# Shaping a minibinder against a plasmid stabilization protein

A phenylalanine sits among arginines in a loop near the end of our target, a plasmid stabilization protein from Verrucomicrobiota. The binding site extends from that basic tail across several strands to an acidic loop.

Target sequence: MKIEWSTQARRDLKAIHDFIGRDSEHYAKLQVERLISRVESAARMPSRGHRVHELMECDLREVHEGGYRIIYHHDAERFQVVTIIHMKQRFTRRRLR

Starting 89-residue minibinder: MTEKEKELRKTAKETIEKVSKAKDEAEQAAIREKAAKKLSLEVLEVFKKVVIKGVKEMIKEGDVDKLDDYATLLLYVKSEIKERKKELQ

Folding the sequences together gives this model.
């Protein structure tokens, strides 16, 4: 299954790295690695992610890692990472990073 | 599709285009919020259905960036509907 990252999801990873990196480059790298690894594991069983409660009308799912929600869509061929947001963020406001 | 729905489909596309030209995330949020706030509650309910169709279209086309755009706009629309219904109580 091919993993695709939206432009926003790539920006989200960078923002997470930079936010944590203020205090520790080491933990910034670890958190990003954990997020990427979680995406890879979710792509192996994509139907096991929870439905996104804010968007129950849409076929979006989420998995969690390190206090973050990884929001994705999948079909038979692709696993598409839409955005990564902190659990304390409102989706509409988005950013604590 | 009704004439109102066609108009609102154009409005959704225009909103997303304006967001793509925004300088930062604060401006993006303001554009989305304004788009939802300027519609009456009745029209906003129709707009919600139109934006949901846009999400489904972007899923079918495999355009993950536009999927993010439409899904985010849908959240603003739903938030505004919820706020207006709360005010009616």
């Amino acid at each position: 299954m091919k993993i695709e990252w939206s432009t926003q999801a790539r920006r989200d990873l960078k923002a997470i790295h930079d936010f944590i990196g203020r205090d520790s480059e080491h933990y910034a790298k670890l958190q990003v690695e954990r997020l990427i690894s979680r995406v890879e594991s979710a792509a192996r069983m994509p139907s096991r992610g929870h439905r996104v409660h804010e968007l129950m009308e849409c076929d979006l799912r989420e998995v969690h890692e390190g206090g973050y929600r990884i929001i994705y869509h999948h079909d038979a061929e692709r696993f598409q990472v839409v955005t990564i947001i902190h659990m304390k963020q409102r989706f509409t406001r988005r950013r604590l990073r | 599709m009704t004439e109102k729905e066609k108009e609102l489909r154009k409005t959704a596309k225009e909103t997303i285009e304006k967001v793509s030209k925004a300088k930062d995330e604060a401006e993006q949020a303001a554009i989305r919020e304004k788009a939802a706030k300027k519609l009456s509650l009745e029209v906003l309910e129709v707009f919600k259905k139109v934006v949901i169709k846009g999400v489904k279209e972007m899923i079918k086309e495999g355009d993950v960036d536009k999927l993010d755009d439409y899904a985010t706009l849908l959240l603003y629309v739903k938030s505004e509907i919820k706020e207006r219904k709360k005010e009616l109580q």

Every structure and binding effect described here is computed, not measured. Each round mutates the parent sequence, meaning the best design so far. At the outset, the binder meets the target through helix 3, helix 4 and the loop between them.

## Round 1: D65Y+D68P

The predicted binding outlook for D65Y+D68P is strongly negative. In binder helix 4, Asp65 hydrogen-bonds to target Thr7, while Asp68 rests against target Gln8 and Val82 and forms a salt bridge with Arg94. With both carboxylates gone, the binder cannot be placed reliably on the target. Either mutation could be responsible.

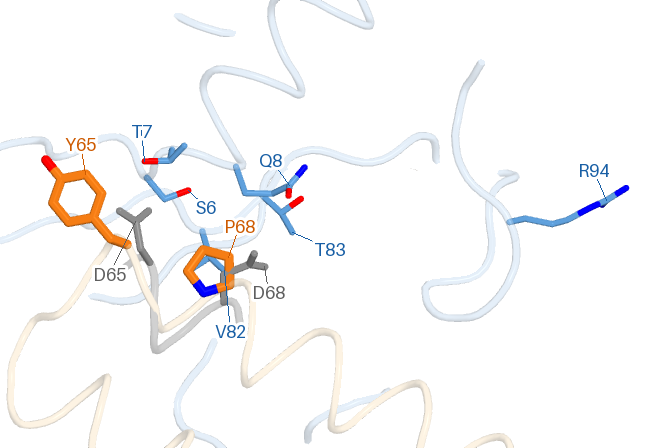
D65Y+D68P near target Thr7, Gln8, Val82 and Arg94, with old side chains gray, new ones orange and target residues blue. These views use one predicted model apiece and draw its polar contacts as dashes; a bond that most other predictions lack is treated as absent in the text.

## Round 2: I59H+S79Q

Under I59H+S79Q, interaction with the target is predicted to be disfavoured. In helix 3, His59 keeps the isoleucine's contact with target His73, adds a hydrogen bond to it and reaches Asp75. Binder position 79 makes no lasting contact either way. However, binder Leu67 loses target Leu60 and Val82, and binder Asp68 loses target Gln8, which may outweigh the new bond.

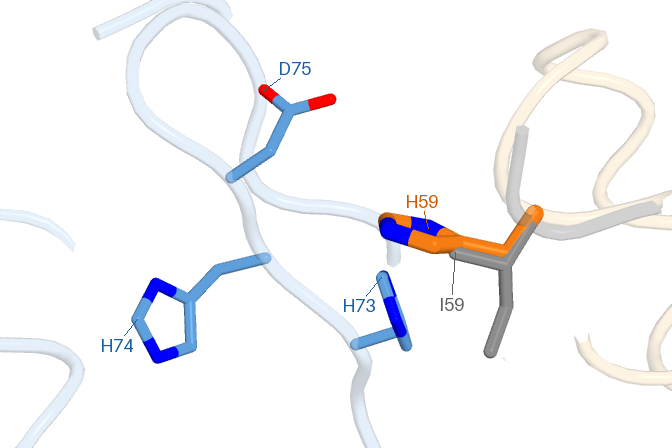
I59H beside target His73, His74 and Asp75.

## Round 3: D68M+L74F

Put simply, D68M+L74F is expected to make this binder stick less tightly. Met68 touches target Val82, Thr83, Phe91 and Arg94, but gives up Gln8 and the salt bridge. Further along helix 4, Phe74 keeps target Leu55 and adds Glu57. The binder shifts, and its Lys78 stops packing against that glutamate. The larger side chains may disturb the fit, though their effects cannot be separated.

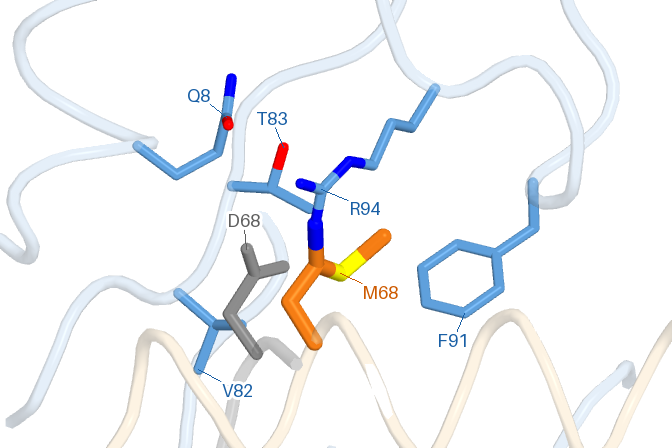
D68M among target Gln8, Val82, Thr83, Phe91 and Arg94.

## Round 4: E25Y

For E25Y, the computed binding outlook is positive. Glu25, in binder helix 2, only grazes target Gln8 and Arg95, whereas Tyr25 lies against target Arg93 and Arg97. Aromatic rings pair well with arginine's flat, charged end, which plausibly explains the gain. E25Y joins the parent sequence.

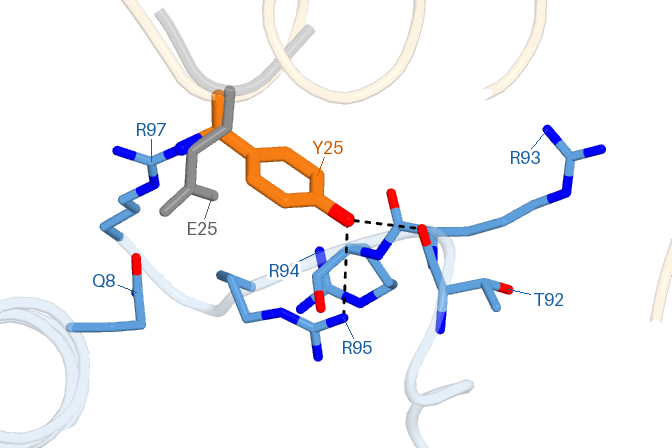
E25Y with target Gln8, Arg93, Arg95 and Arg97.

## Round 5: G62Y+A71Y

With G62Y+A71Y, the modelled interaction is disfavoured. In the binder's loop, Tyr62 keeps glycine's backbone hydrogen bond to target Gln80, loses the one to Arg78, and leans on His73, Asp75 and Arg78. In helix 4, Ala71 only brushes the target, while Tyr71 bonds to target Glu54 and contacts Leu60, Ile71 and Thr83.

The binder moves, gaining some contacts, but its Ile52, Val55 and Leu75 part from target Glu57, Cys58 and Leu55, respectively. The added bulk probably pushes it out of position.

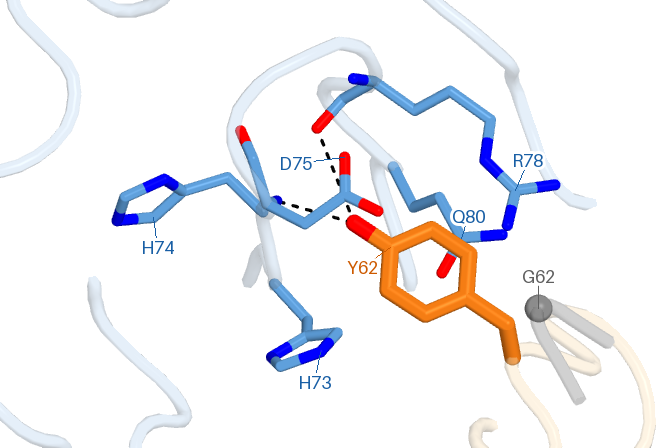
G62Y near target His73, Asp75, Arg78 and Gln80.

## Round 6: L75F+Y76N

In short, L75F+Y76N is predicted to make the binder hold far less tightly. In helix 4, Leu75 nestles among target Glu54, Leu55, Phe91 and Thr92, and binder Tyr76 lies against that threonine and bonds to its backbone. The variant has no dependable binding arrangement. Phenylalanine may crowd the space and asparagine may fall short, but neither is tested alone.

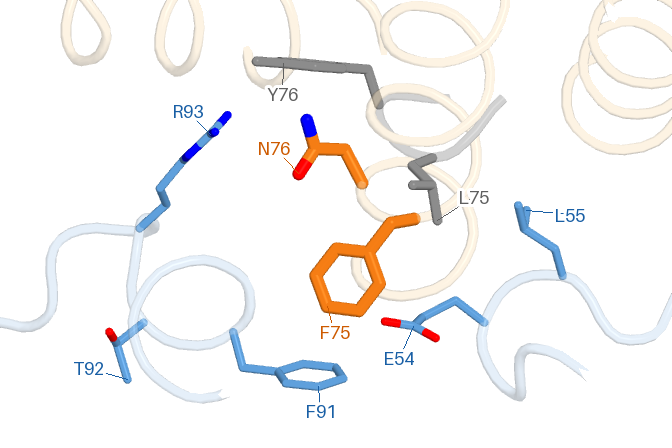
L75F+Y76N with target Glu54, Leu55, Phe91 and Thr92.

## Round 7: Y25D+L75Y

The modelled outlook for Y25D+L75Y is strongly negative. The binder loses the ring that meets target Arg93 and Arg97, and no trustworthy complex emerges. This round and the previous one both put an aromatic residue at binder position 75, suggesting limited room there without proving it.

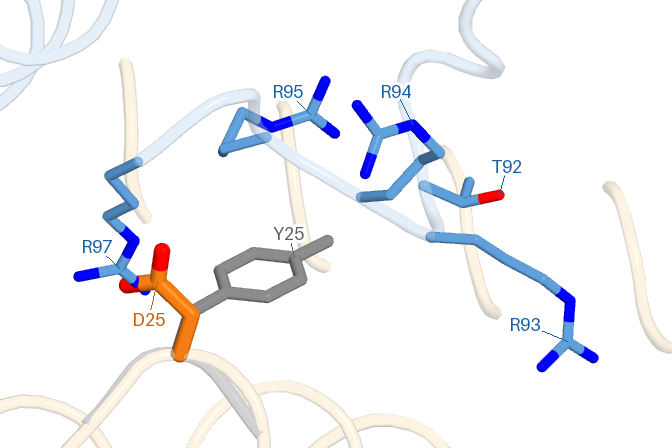
Y25D, laid onto the earlier design's pose, near target Arg93, Arg94 and Arg97.

## Round 8: V55W

Under V55W, predicted binding is essentially unaffected. In helix 3, Val55 touches target Cys58, and tryptophan extends that to Asp59, Leu60 and His73. Binder Lys48 also gains a salt bridge to target Glu57. Meanwhile, binder Gly62, Val64 and Leu67 lose links to target Gln80, Val82 and Leu60, respectively. Gains and losses seem to cancel, and the parent sequence keeps valine.

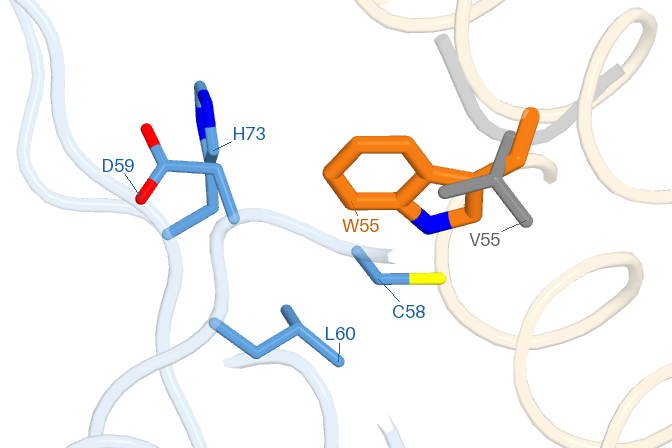
V55W beside target Cys58, Asp59, Leu60 and His73.

## Round 9: D65Y

Put simply, D65Y is expected to loosen the binder's hold greatly. Asp65 hydrogen-bonds to both the backbone and side chain of target Thr7, at the start of a helix, where a small, negatively charged acceptor is well suited. Tyrosine probably cannot copy that geometry, and the variant's placement becomes uncertain. This mutation alone could account for round 1.

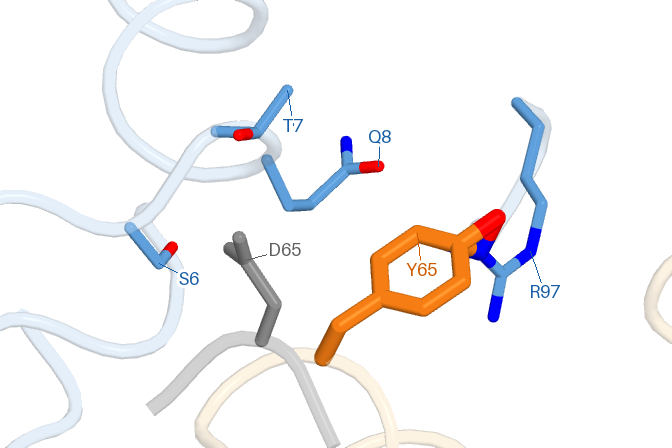
D65Y near target Ser6, Thr7 and Gln8.

## Round 10: G62W

The computed binding outlook for G62W is strongly negative. Trp62 spreads over target His73, His74, Asp75, Arg78 and Gln80, but the backbone bond to Arg78 disappears, and binder Leu67 leaves target His73. Glycine permits backbone angles that other residues resist, so this loop may need it more than it needs extra contact.

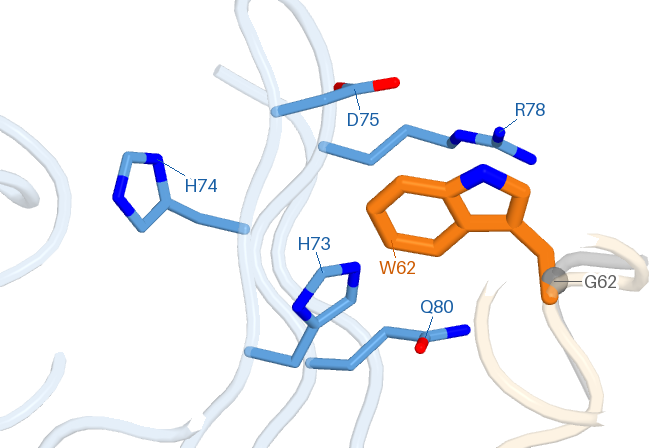
G62W among target His73, His74, Asp75, Arg78 and Gln80.

## Round 11: D68P

Under D68P, interaction is predicted to be heavily disfavoured. In the current parent sequence, Asp68 touches target Gln8 and Val82 without its earlier salt bridge. Proline keeps both contacts and adds target Ser6, yet binder Val64 loses target Val82, and binder Leu67 loses target Leu60 and His73. Lacking a backbone amide hydrogen, proline probably distorts helix 4.

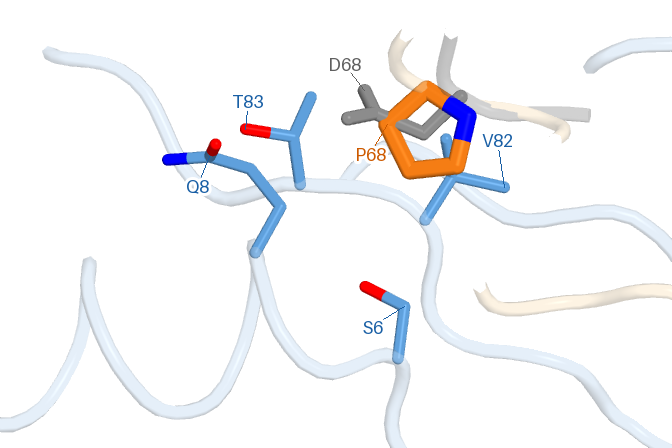
D68P with target Ser6, Gln8, Val82 and Thr83.

## Round 12: K78R

In plain terms, K78R is predicted to make the binder stick much less tightly. Lys78, in helix 4, bonds to the backbone of target Glu54 and both packs and forms a salt bridge with Glu57. Arginine preserves the charge but yields no reliable placement. The acidic loop may need lysine's compact tip.

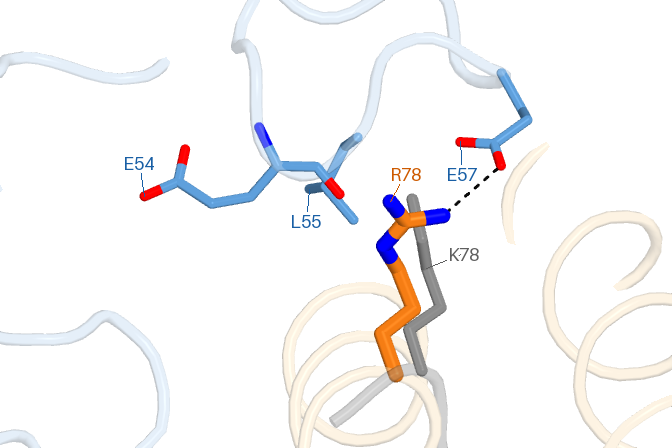
K78R beside target Glu54, Leu55 and Glu57.

## Round 13: D68Y+S79E

The predicted binding outlook for D68Y+S79E is strongly positive. Tyr68 retains target Gln8 and Val82 and adds Thr83. Glu79 skims target Arg90 and Thr92, where serine has no lasting contact. The ring may cover the strand better, and the negative charge may suit the basic tail, but this round cannot divide the credit. Both mutations enter the parent sequence.

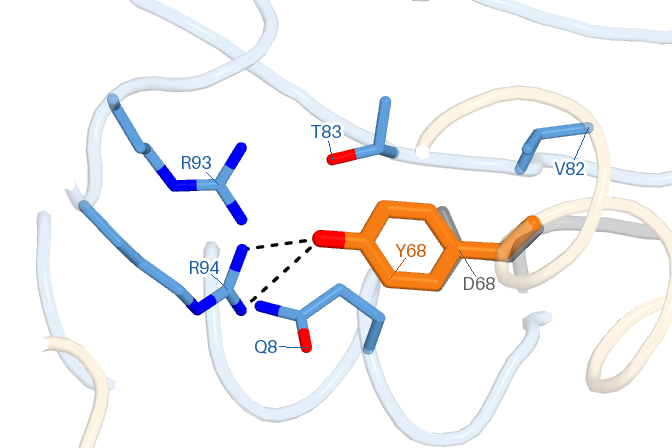
D68Y near target Gln8, Val82 and Thr83.

## Round 14: Y25A+D65Y

With Y25A+D65Y, the computed interaction is sharply disfavoured. Binder Tyr25 now rests on target Arg94, a contact alanine gives up. Tyr65 touches target Ser6 and Thr7 without aspartate's hydrogen bonds. Binder Glu79 gains a salt bridge to target Arg90, while binder Leu67 loses target Leu60. Given round 9, D65Y may explain much of the drop.

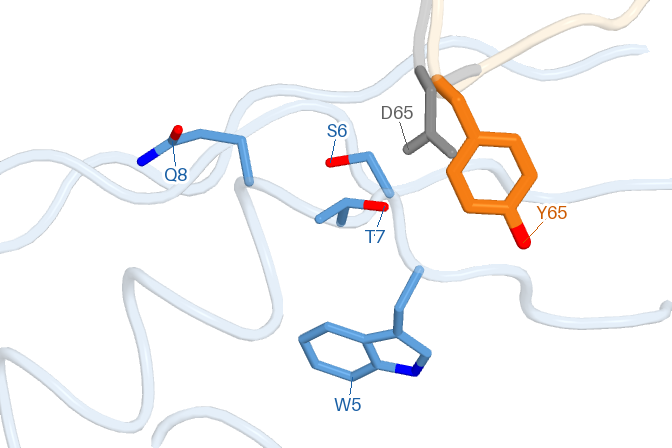
D65Y with target Trp5, Ser6, Thr7 and Gln8.

## Round 15: R32A

Put simply, R32A is expected to make the binder cling far less tightly. Neither arginine nor alanine at this helix 2 position makes a persistent target contact. Binder Gln28 gains a hydrogen bond to target Gln8, and binder Tyr76 stops packing against target Thr92. These small changes do not explain so large a loss.

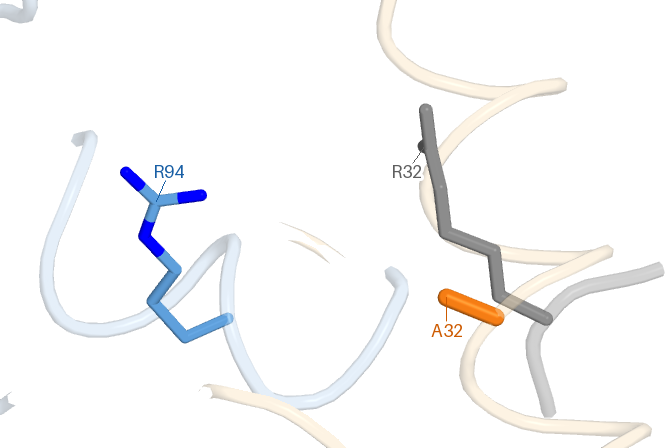
R32A and target Arg94.

## Round 16: E79Q

The modelled binding outlook for E79Q is neutral. Glutamine drops the charge and the faint contacts with target Arg90 and Thr92, and the parent sequence keeps Glu79. The charge appears dispensable, pointing to Tyr68 as the likelier source of the gain in round 13.

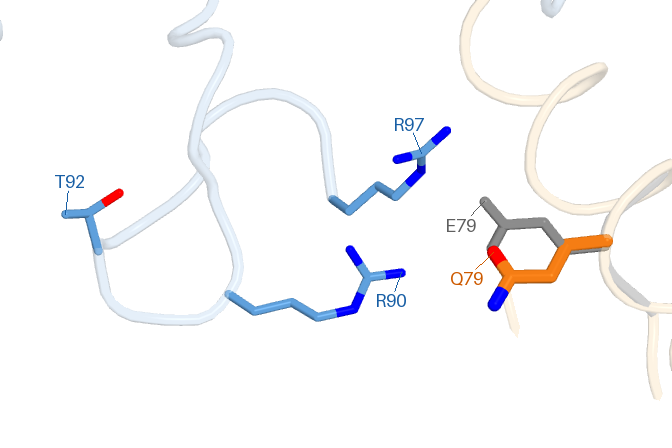
E79Q near target Arg90, Thr92 and Arg97.

## What this target wants

The best design carries E25Y+D68Y+S79E and is predicted to bind far better than the starting design, with a confidently modelled interface.

Final sequence: MTEKEKELRKTAKETIEKVSKAKDYAEQAAIREKAAKKLSLEVLEVFKKVVIKGVKEMIKEGDVDKLYDYATLLLYVKEEIKERKKELQ

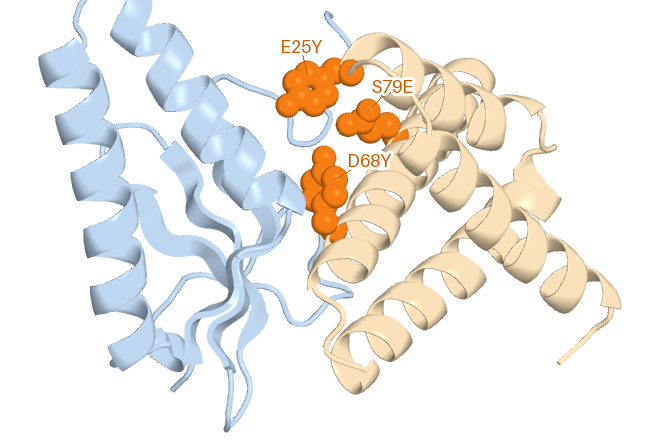
The final complex, with the target pale blue, the binder pale orange and the E25Y+D68Y+S79E side chains as orange spheres.

The predictions favour an interface built on binder helix 4. Its aliphatic Val64, Leu67, Leu74 and Leu75 cover a surface that includes target Leu55, Leu60, Val82 and Phe91, supported by binder Ile52, Val55, Ile59 and Tyr76. Two polar anchors flank that patch: binder Asp65 at target Thr7, and binder Lys78 at target Glu54 and Glu57. Tyrosine is favoured at binder position 25, against the arginine-rich tail, and probably at 68, over target Val82 and Thr83.

The predictions also favour keeping binder Gly62 and, for unclear reasons, Arg32, while tolerating tryptophan at 55 and glutamine at 79. They argue against large rings at 62 and 65, proline at 68, arginine at 78 and, less certainly, aromatics at 75. Extra contacts seem to help only when the existing packing and anchors stay in place.